Designing a minibinder for a Replication factor-A carboxy-terminal domain protein

The surface this binder covers is built around strands that present tryptophan, leucine, proline and tyrosine side chains, bordered by loops and a helix. It belongs to a Replication factor-A carboxy-terminal domain protein from Medicago truncatula. The binder is a 71-residue miniprotein with three helices.

Target sequence: MSIIMATVDQYVTDDGWWFLSCICHEQVVPDSPAYYCERCNKHVLMITPRFRITFHVTDNTGSATFLMHDSVAAEFFGIPCSKMLEFGENVGMSSYVPDELLNMVGKCYLFKVFSKVGAGCDGEKCYPISKINDDEELLGRFKRHNSVVIKLDTPSVSKYMSILEKLH

Starting binder: MEELIPPQTLAELKQSAFLSKAQAGQVMAKIERNARTGGATPEQQEKLRRTYDLLMSQYAQIMAAIERREQ

Here is the predicted structure of the unmutated complex.
């Protein structure tokens, strides 16, 4: 696990911001008039939209791609994916991106990320987010701890213990 | 021949119709993005188009079933 303060440079649109899942949480494929789950090896009726959001992030030392999974996104936005989709229903457009997602672009956050490339990344370095925080006081504390020490990719645990407790 | 899935309620049909149309929108957005950027082969674009057509056909079938249930 690593704690990184970074700015969201862009929302990566390649795979959208949500997908349809089986109750086993795997992505399903359409197989008219229903969906098919390869993990369960059967057609399924119970499908659930889930967040899957990819961000390109930057700081003063470099860039990375972060993946925000459903549970983290639902907690951060305060609503489940199905509710966010309902808001866009009246748009009826070929693509819809919620303002909540677009409003993250250009903003700085504290990310708690897994140090290894996660599932669902398309051959790029993609670090799954465990926690995201936009609290100005927490960001300020992180800046002060880092004003003397450098690197994005491996902050010392002892240097960031108070911040880790807040992100916990 | 057995039914592969249990019969759906009206509420389940409405949810399925909504999600099918929403997913078709995602596929169309990807088709359009690829056209602007040139980031996909003609074969990849054709596969996406077939997926879009499948989802829109599925949507139409579900909507017809909803209309029958509501009458």
């Amino acid at each position: 696990m690593s704690i990184i303060m970074a700015t969201v440079d862009q929302y990566v649109t390649d795979d959208g911001w949500w997908f349809l899942s089986c109750i086993c949480h795997e992505q399903v494929v359409p197989d008219s008039p229903a969906y098919y789950c390869e993990r369960c090896n059967k057609h399924v009726l119970m499908i659930t939209p889930r967040f899957r959001i990819t961000f390109h992030v930057t700081d003063n030392t470099g860039s990375a791609t972060f993946l925000m999974h459903d549970s983290v996104a639902a907690e951060f936005f305060g609503i489940p994916c199905s509710k966010m989709l309902e808001f866009g229903e009246n748009v009826g457009m070929s693509s819809y991106v919620p303002d909540e997602l677009l409003n993250m672009v250009g903003k700085c956050y504290l990310f708690k990320v897994f140090s290894k490339v996660g599932a669902g990344c398309d051959g790029e370095k993609c670090y799954p987010i465990s926690k995201i925080n936009d609290d100005e006081e927490l960001l300020g504390r992180f800046k002060r701890h880092n004003s003397v020490v450098i690197k994005l990719d491996t902050p010392s645990v002892s240097k960031y213990m108070s911040i880790l407790e807040k992100l916990h | 021949m057995e039914e592969l899935i249990p019969p759906q309620t009206l509420a389940e049909l409405k949810q399925s119709a909504f999600l099918s149309k929403a997913q078709a929108g995602q596929v169309m957005a990807k088709i359009e993005r690829n056209a602007r950027t040139g980031g996909a082969t003609p074969e990849q674009q054709e596969k996406l188009r077939r997926t879009y057509d499948l989802l829109m056909s599925q949507y139409a079938q579900i909507m017809a079933a909803i209309e029958r249930r509501e009458q």

All structures here are computed, and each outcome is inferred from those predictions rather than measured. Every variant makes substitutions in the best binder so far, called the incumbent.

1. Problem: What does Gln8→Leu + Ala22→Asp, in a loop and helix 2 respectively, do to the starting design? Solution: It is predicted to impair binding severely. Originally, the binder's Gln8 grazes target Leu45, and its Ala22 rests against target Trp18. The variant cannot be placed reliably on the target. Pressing a carboxylate against an aromatic ring, away from water, may be costly, although neither substitution is tested alone. The starting design remains the incumbent.

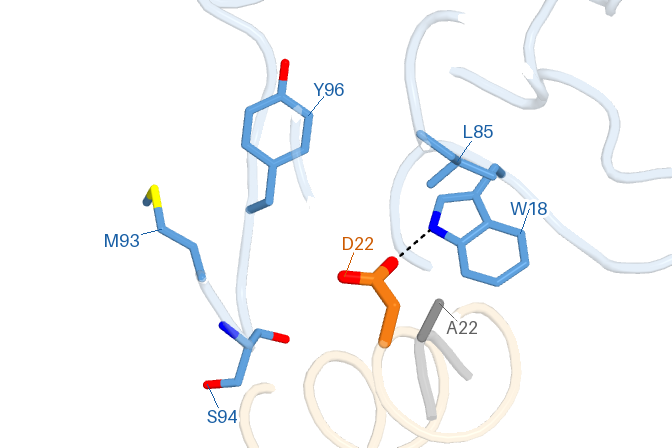
Ala22→Asp, with the old side chain in gray, the new one in orange and target residues, including Trp18, Leu85 and Met93, in blue. Here and below, any dashes link polar atoms that lie close in one sampled model; the discussion ignores those that don't recur across predictions.

2. Problem: How does Ala22→Arg + Leu54→Phe, spanning helices 2 and 3, compare? Solution: Predicted binding is far weaker, and the incumbent stays. Larger side chains replace both the alanine against target Trp18 and the leucine against target Pro30, and no dependable binding arrangement emerges. With either charge at binder position 22 accompanying a loss, size or charge burial seems a likelier difficulty than the sign of the charge.

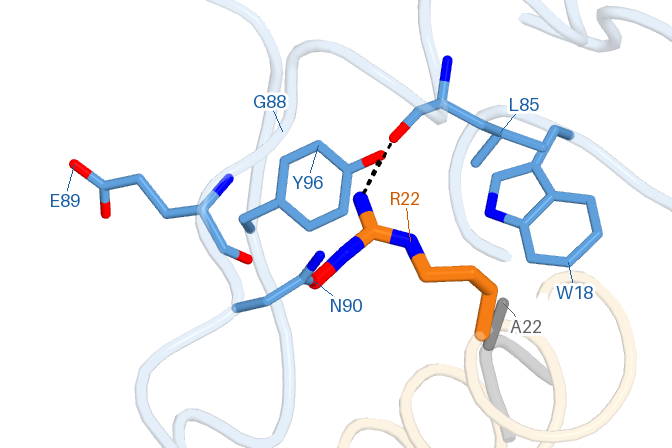
Ala22→Arg beside target Trp18, Leu85 and Glu89.

3. Problem: What follows from Ala22→Tyr + Arg33→Gln, both in helix 2? Solution: The modelled interface deteriorates sharply, so neither is kept. The binder's Arg33 forms a salt bridge with target Asp14 and hydrogen bonds to the backbone of target Thr13 and Asp14. Neutral glutamine cannot supply that charge, while tyrosine may crowd target Trp18. The variant's placement is too uncertain to separate these explanations.

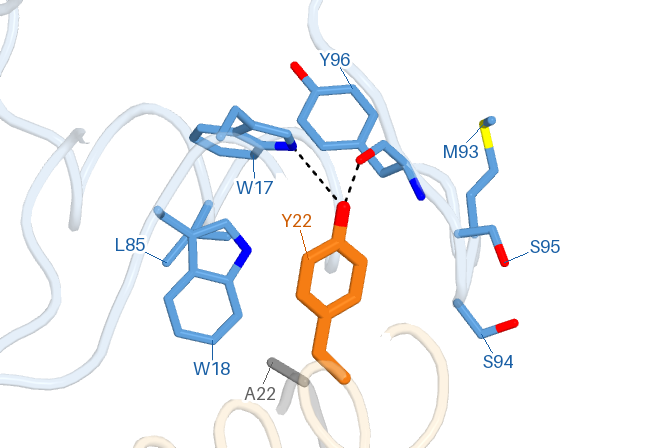
Ala22→Tyr among target Trp17, Trp18, Leu85 and Tyr96.

4. Problem: Where does Gln26→Tyr + Gln58→Lys leave the design? Solution: It comes out far behind in the prediction and is dropped. In the incumbent, Gln26 on helix 2 lies against target Trp18 and hydrogen-bonds to its backbone, while Gln58 on helix 3 hydrogen-bonds to target Tyr35. A glutamine amide can both donate and accept hydrogen bonds, with a geometry neither replacement copies. That may matter, but there is no trustworthy model of the new contacts.

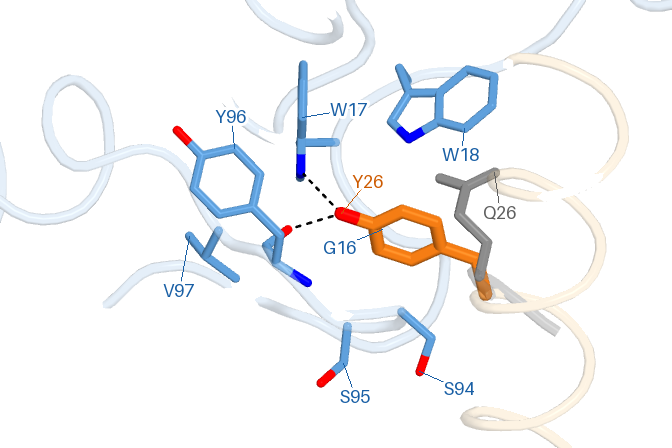
Gln26→Tyr near target Gly16, Trp17 and Trp18.

5. Problem: What is the effect of Leu4→Val + Arg33→His? Solution: Predicted binding is essentially unchanged, and the incumbent stays. Binder position 4, in helix 1, makes no lasting contact either way. His33 only brushes target Thr13 and Asp14, giving up arginine's salt bridge and hydrogen bonds, while binder Lys30 gains a hydrogen bond to the Asp14 backbone. The arginine's interactions therefore appear dispensable or readily compensated.

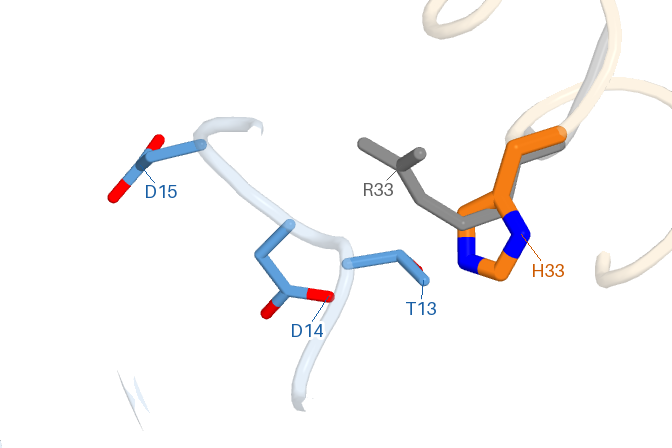
Arg33→His beside target Thr13, Asp14 and Asp15.

6. Problem: How does the binder respond to Gln8→Phe + Ala22→Phe? Solution: The pair is predicted to diminish binding greatly and is discarded. Rings replace the glutamine near target Leu45 and the alanine against target Trp18, leaving no convincing docked structure. Acidic, basic and aromatic replacements of binder Ala22 have now all accompanied large losses. Each had a partner substitution, but a shortage of room beside Trp18 is the simplest shared explanation.

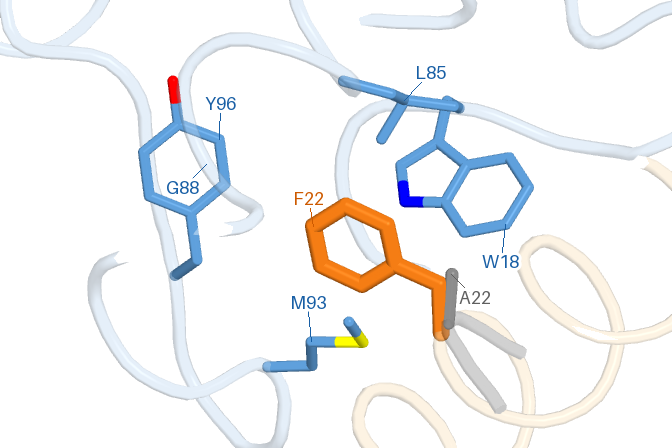
Ala22→Phe with target Trp18, Leu85, Met93 and Tyr96.

7. Problem: What happens with Ile5→Ala + Leu54→Ile, in helices 1 and 3? Solution: The variant comes out about level in the prediction and is not adopted. Alanine loses Ile5's faint contact with target Leu45, and Ile54, branched closer to the backbone, only skims the target Pro30 that leucine rests against. Neither original contact seems to contribute much.

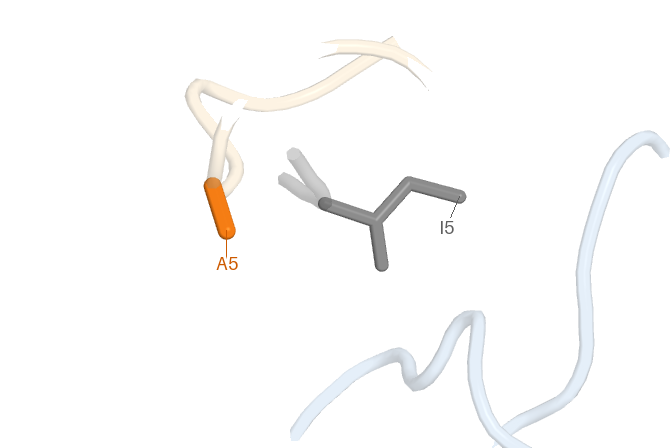
Ile5→Ala, with the old binder laid onto the new pose and no target residue close enough to be drawn.

8. Problem: How does Pro6→Arg + Leu19→Met fare? Solution: Predicted binding is weaker, so the incumbent holds. In helix 1, Arg6 loses proline's light touch on target Leu45. In helix 2, Met19 keeps leucine's contacts with target Leu20, Ile47 and Pro49 and also reaches Leu85, while binder Leu55 gains contact with target Tyr35. These contacts do not explain the loss, though flexible methionine may fit this hydrophobic patch less well than leucine.

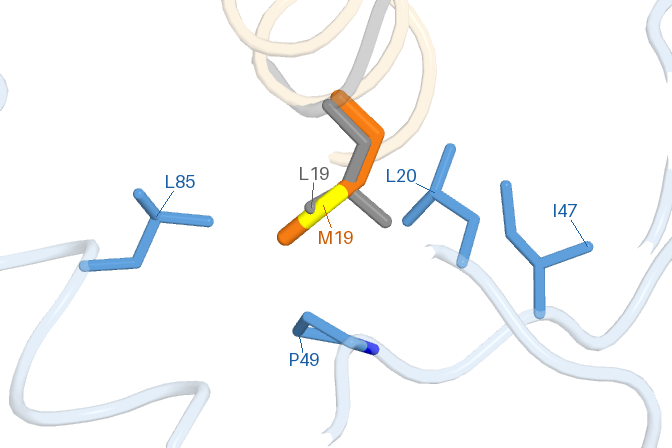
Leu19→Met among target Leu20, Ile47, Pro49 and Leu85.

9. Problem: What comes of Glu12→Gln + Gln58→Trp? Solution: The modelled interface improves, and this variant becomes the incumbent. Binder position 12, in helix 2, has no stable contact before or after. Trp58 trades glutamine's hydrogen bond to target Tyr35 for broad contact with target Pro30, Pro33, Ala34 and Tyr35. Binder Leu54 and Leu55 also gain contact with target Asp31 and Tyr35, respectively. Proline and tyrosine rings are good partners for a flat indole, a plausible source of the gain, although the tryptophan is not tested alone.

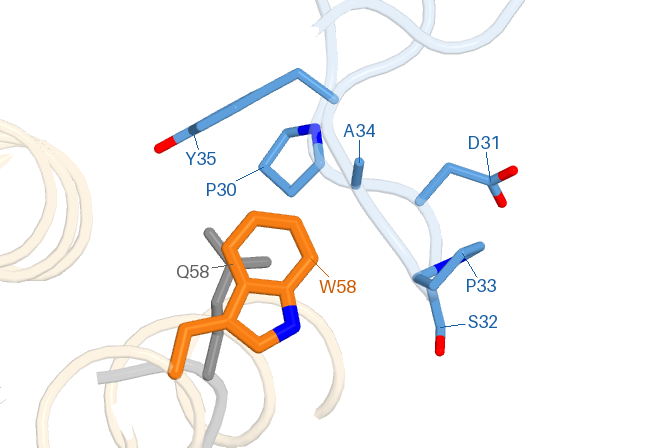
Gln58→Trp beside the target stretch from Pro30 to Tyr35.

10. Problem: What does Ser20→Val + Gln26→Arg, both in helix 2, do to the new incumbent? Solution: It is predicted to impair binding heavily, and neither substitution is carried forward. Val20, like serine, only grazes target Tyr35. Arg26 preserves glutamine's interactions with target Trp18 and adds a hydrogen bond to the backbone of target Asp15, while binder Arg33 loses its bond to the target's Thr13 backbone. Such modest shifts do not account for so large a drop.

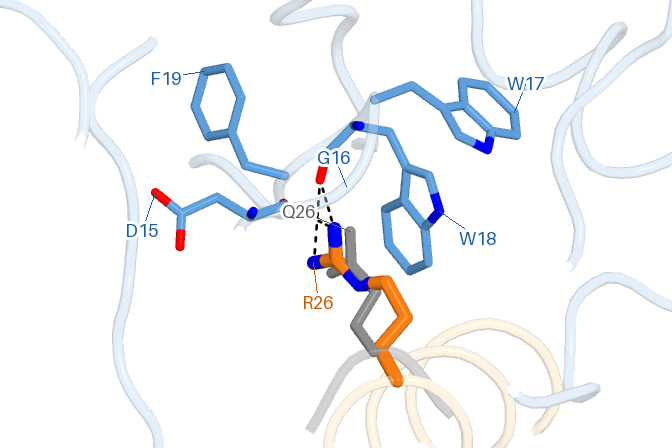
Gln26→Arg alongside target Asp15 through Phe19.

11. Problem: How does Pro6→Lys + Gln23→His compare? Solution: Predicted binding is stronger, and both substitutions join the incumbent. Binder position 6 has no persistent contact either way. In helix 2, His23 retains glutamine's contacts with target Leu20 and Pro30 and its hydrogen bond to Tyr35, and now also lies against that tyrosine. Elsewhere, binder Gln12 meets target Met46, and binder Ser16 touches target Leu45 and bonds to its backbone, while binder Leu54 leaves target Pro30, Asp31 and Ser32. The gain may reflect histidine's polar ring, this wider resettling, or both.

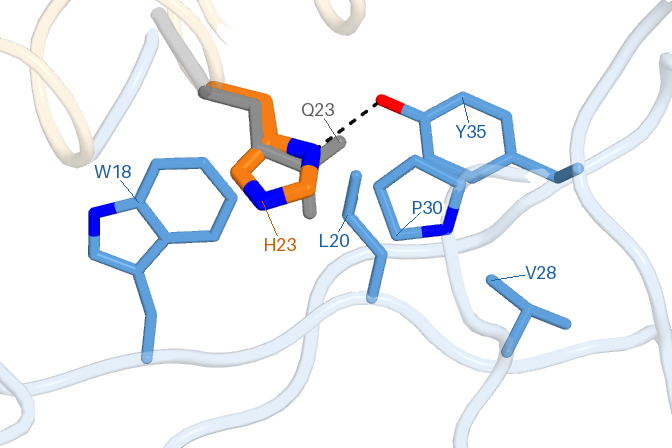
Gln23→His with target Leu20, Pro30 and Tyr35.

12. Problem: What is the result of His23→Tyr + Leu55→His? Solution: The variant comes out behind in the prediction and is set aside. Tyr23 contacts target Trp18 and Leu20 but abandons Pro30 and Tyr35. On helix 3, His55 keeps leucine's contacts with target Pro30 and Tyr35, and both it and binder Ser20 gain hydrogen bonds to Tyr35. However, binder Ser16, Phe18 and Leu19 lose contact with target Leu45, Glu86 and Leu20, respectively. The added hydrogen bonds apparently do not repay the disturbed packing.

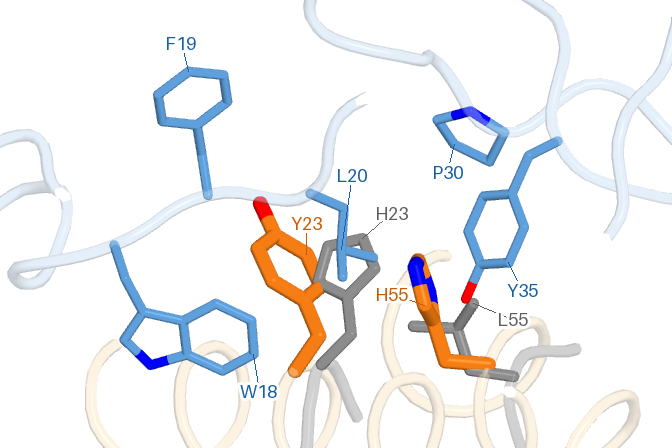
His23→Tyr + Leu55→His near target Trp18, Leu20, Pro30 and Tyr35.

13. Problem: What happens with Gln8→Leu + Ser20→Val? Solution: The pair is predicted to boost binding, making a new incumbent. Leu8 contacts both Leu45 and Met46 in a target loop, where glutamine met only Met46. Val20 settles against target Tyr35, which serine merely brushed, and binder Ile62 reaches target Leu45, although some contacts elsewhere lapse. Better coverage of nonpolar surface is a reasonable explanation. Both substitutions appeared earlier in heavy losses, which casts suspicion on their partners then, Ala22→Asp and Gln26→Arg, though the surrounding sequence has also changed.

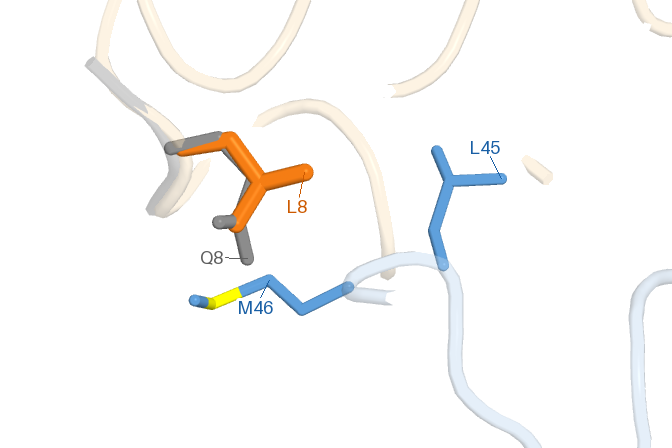
Gln8→Leu beside target Leu45 and Met46.

14. Problem: How does helix 2 take Lys21→Pro + Glu32→Gly? Solution: Predicted binding holds roughly steady, and the incumbent is retained. Neither position engages the target consistently, before or after. Binder Gln15 gains a hydrogen bond to the backbone of target Ile47, while binder Leu4 loses target Leu45. Proline and glycine usually destabilize helices, so a level result at the interface does not rule out a cost to folding.

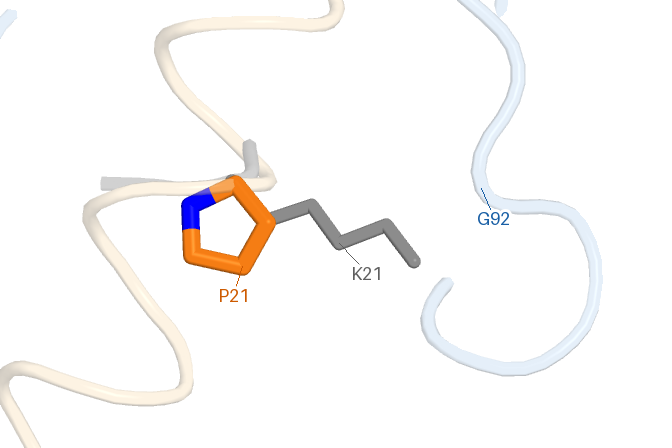
Lys21→Pro with target Gly92.

15. Problem: What follows from Met1→Leu + Gln26→Lys? Solution: The modelled interface is about as good as before, so the incumbent stays. At the binder's amino terminus, Leu1 keeps methionine's contact with target Leu45 but not Ala34. Lys26 preserves the interactions with target Trp18 and adds a bond to the target's Asp15 backbone, while binder Arg33 loses its bond to the Asp14 backbone. Arg26 made the same contacts in a much poorer variant, so positive charge alone is unlikely to explain that loss.

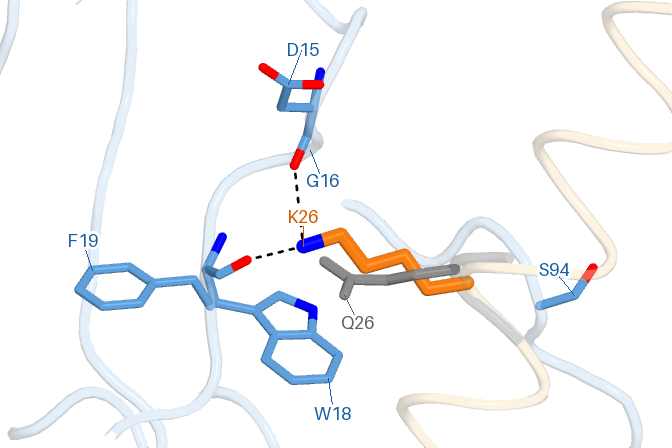
Gln26→Lys near target Asp15, Gly16 and Trp18.

16. Problem: Where does Met1→Ile + Leu55→Asp land? Solution: It roughly ties in the prediction and is not kept. Ile1 likewise holds target Leu45 and loses Ala34. Asp55 exchanges leucine's packing against target Pro30 and Tyr35 for a hydrogen bond to Tyr35, while binder His23 loses its own bond to that tyrosine and its contact with Pro30. The tyrosine seems able to change polar partners at little net cost.

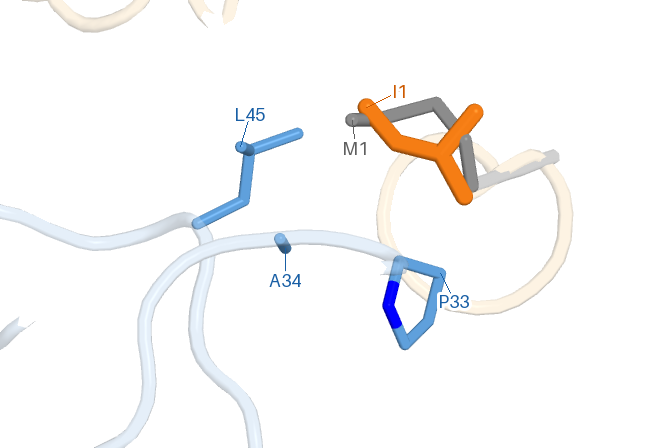
Met1→Ile beside target Pro33, Ala34 and Leu45.

17. Problem: What does His23→Gln + Trp58→Gln, restoring the starting residues at both positions, do? Solution: Predicted binding scarcely changes, and the incumbent stands. Gln23 keeps contact with target Leu20 and Tyr35, including the hydrogen bond, but loses Pro30. Gln58 gives up tryptophan's broad coverage, yet touches target Ala34 and bonds to its backbone. Binder Met1 gains target Pro33, and binder Leu54 regains target Pro30 and Ser32. Such compensation may be why neither ring appears essential in this background.

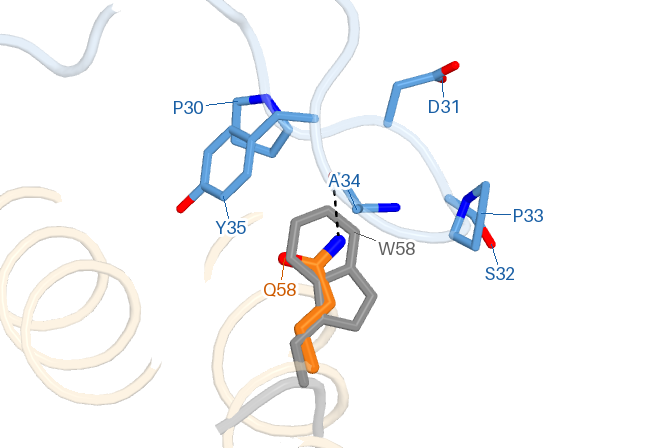
Trp58→Gln beside the target stretch from Pro30 to Tyr35.

The best design overall is variant 13, carrying Pro6→Lys + Gln8→Leu + Glu12→Gln + Ser20→Val + Gln23→His + Gln58→Trp. Its interface is modelled with confidence, and its predicted binding is far stronger than that of the starting design.

Final binder: MEELIKPLTLAQLKQSAFLVKAHAGQVMAKIERNARTGGATPEQQEKLRRTYDLLMSWYAQIMAAIERREQ

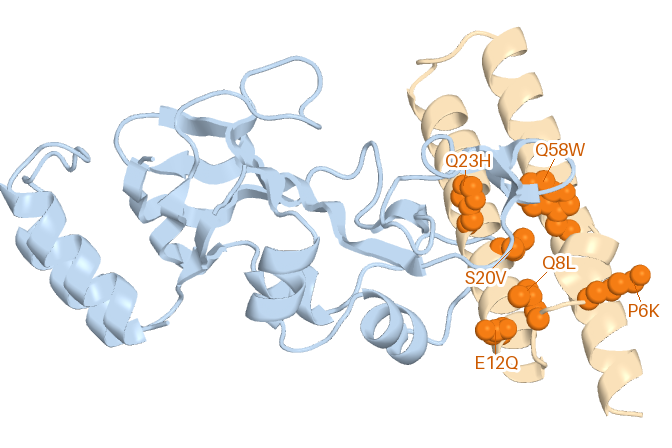
The whole final complex, with the target in pale blue, the binder in pale orange and side chains that differ from the start as orange spheres.

The predictions favor a binder whose helix 2 carries the core of the interface: a small Ala22 against target Trp18, Leu19 in the patch of target Leu20, Ile47 and Pro49, and a hydrogen-bond donor at position 26, glutamine or lysine, reaching the Trp18 backbone. Binder Phe18 covers target Leu85 and Glu86, though it is never varied.

Around target Pro30 and Tyr35, they favor nonpolar cover combined with hydrogen bonding. The binder supplies this through Val20, histidine or glutamine at 23, Leu55 and Trp58, although aspartate at 55 and glutamine at 58 each appear in a level variant. Hydrophobic residues at binder positions 1, 4, 8 and 62 extend the interface over target Leu45, with Leu8 also covering Met46. The salt bridge from binder Arg33 seems optional.

Above all, the predictions argue against enlarging binder Ala22. Methionine at 19, tyrosine at 23, and tyrosine or arginine at 26 also warrant caution, bearing in mind that each is tested only alongside another substitution.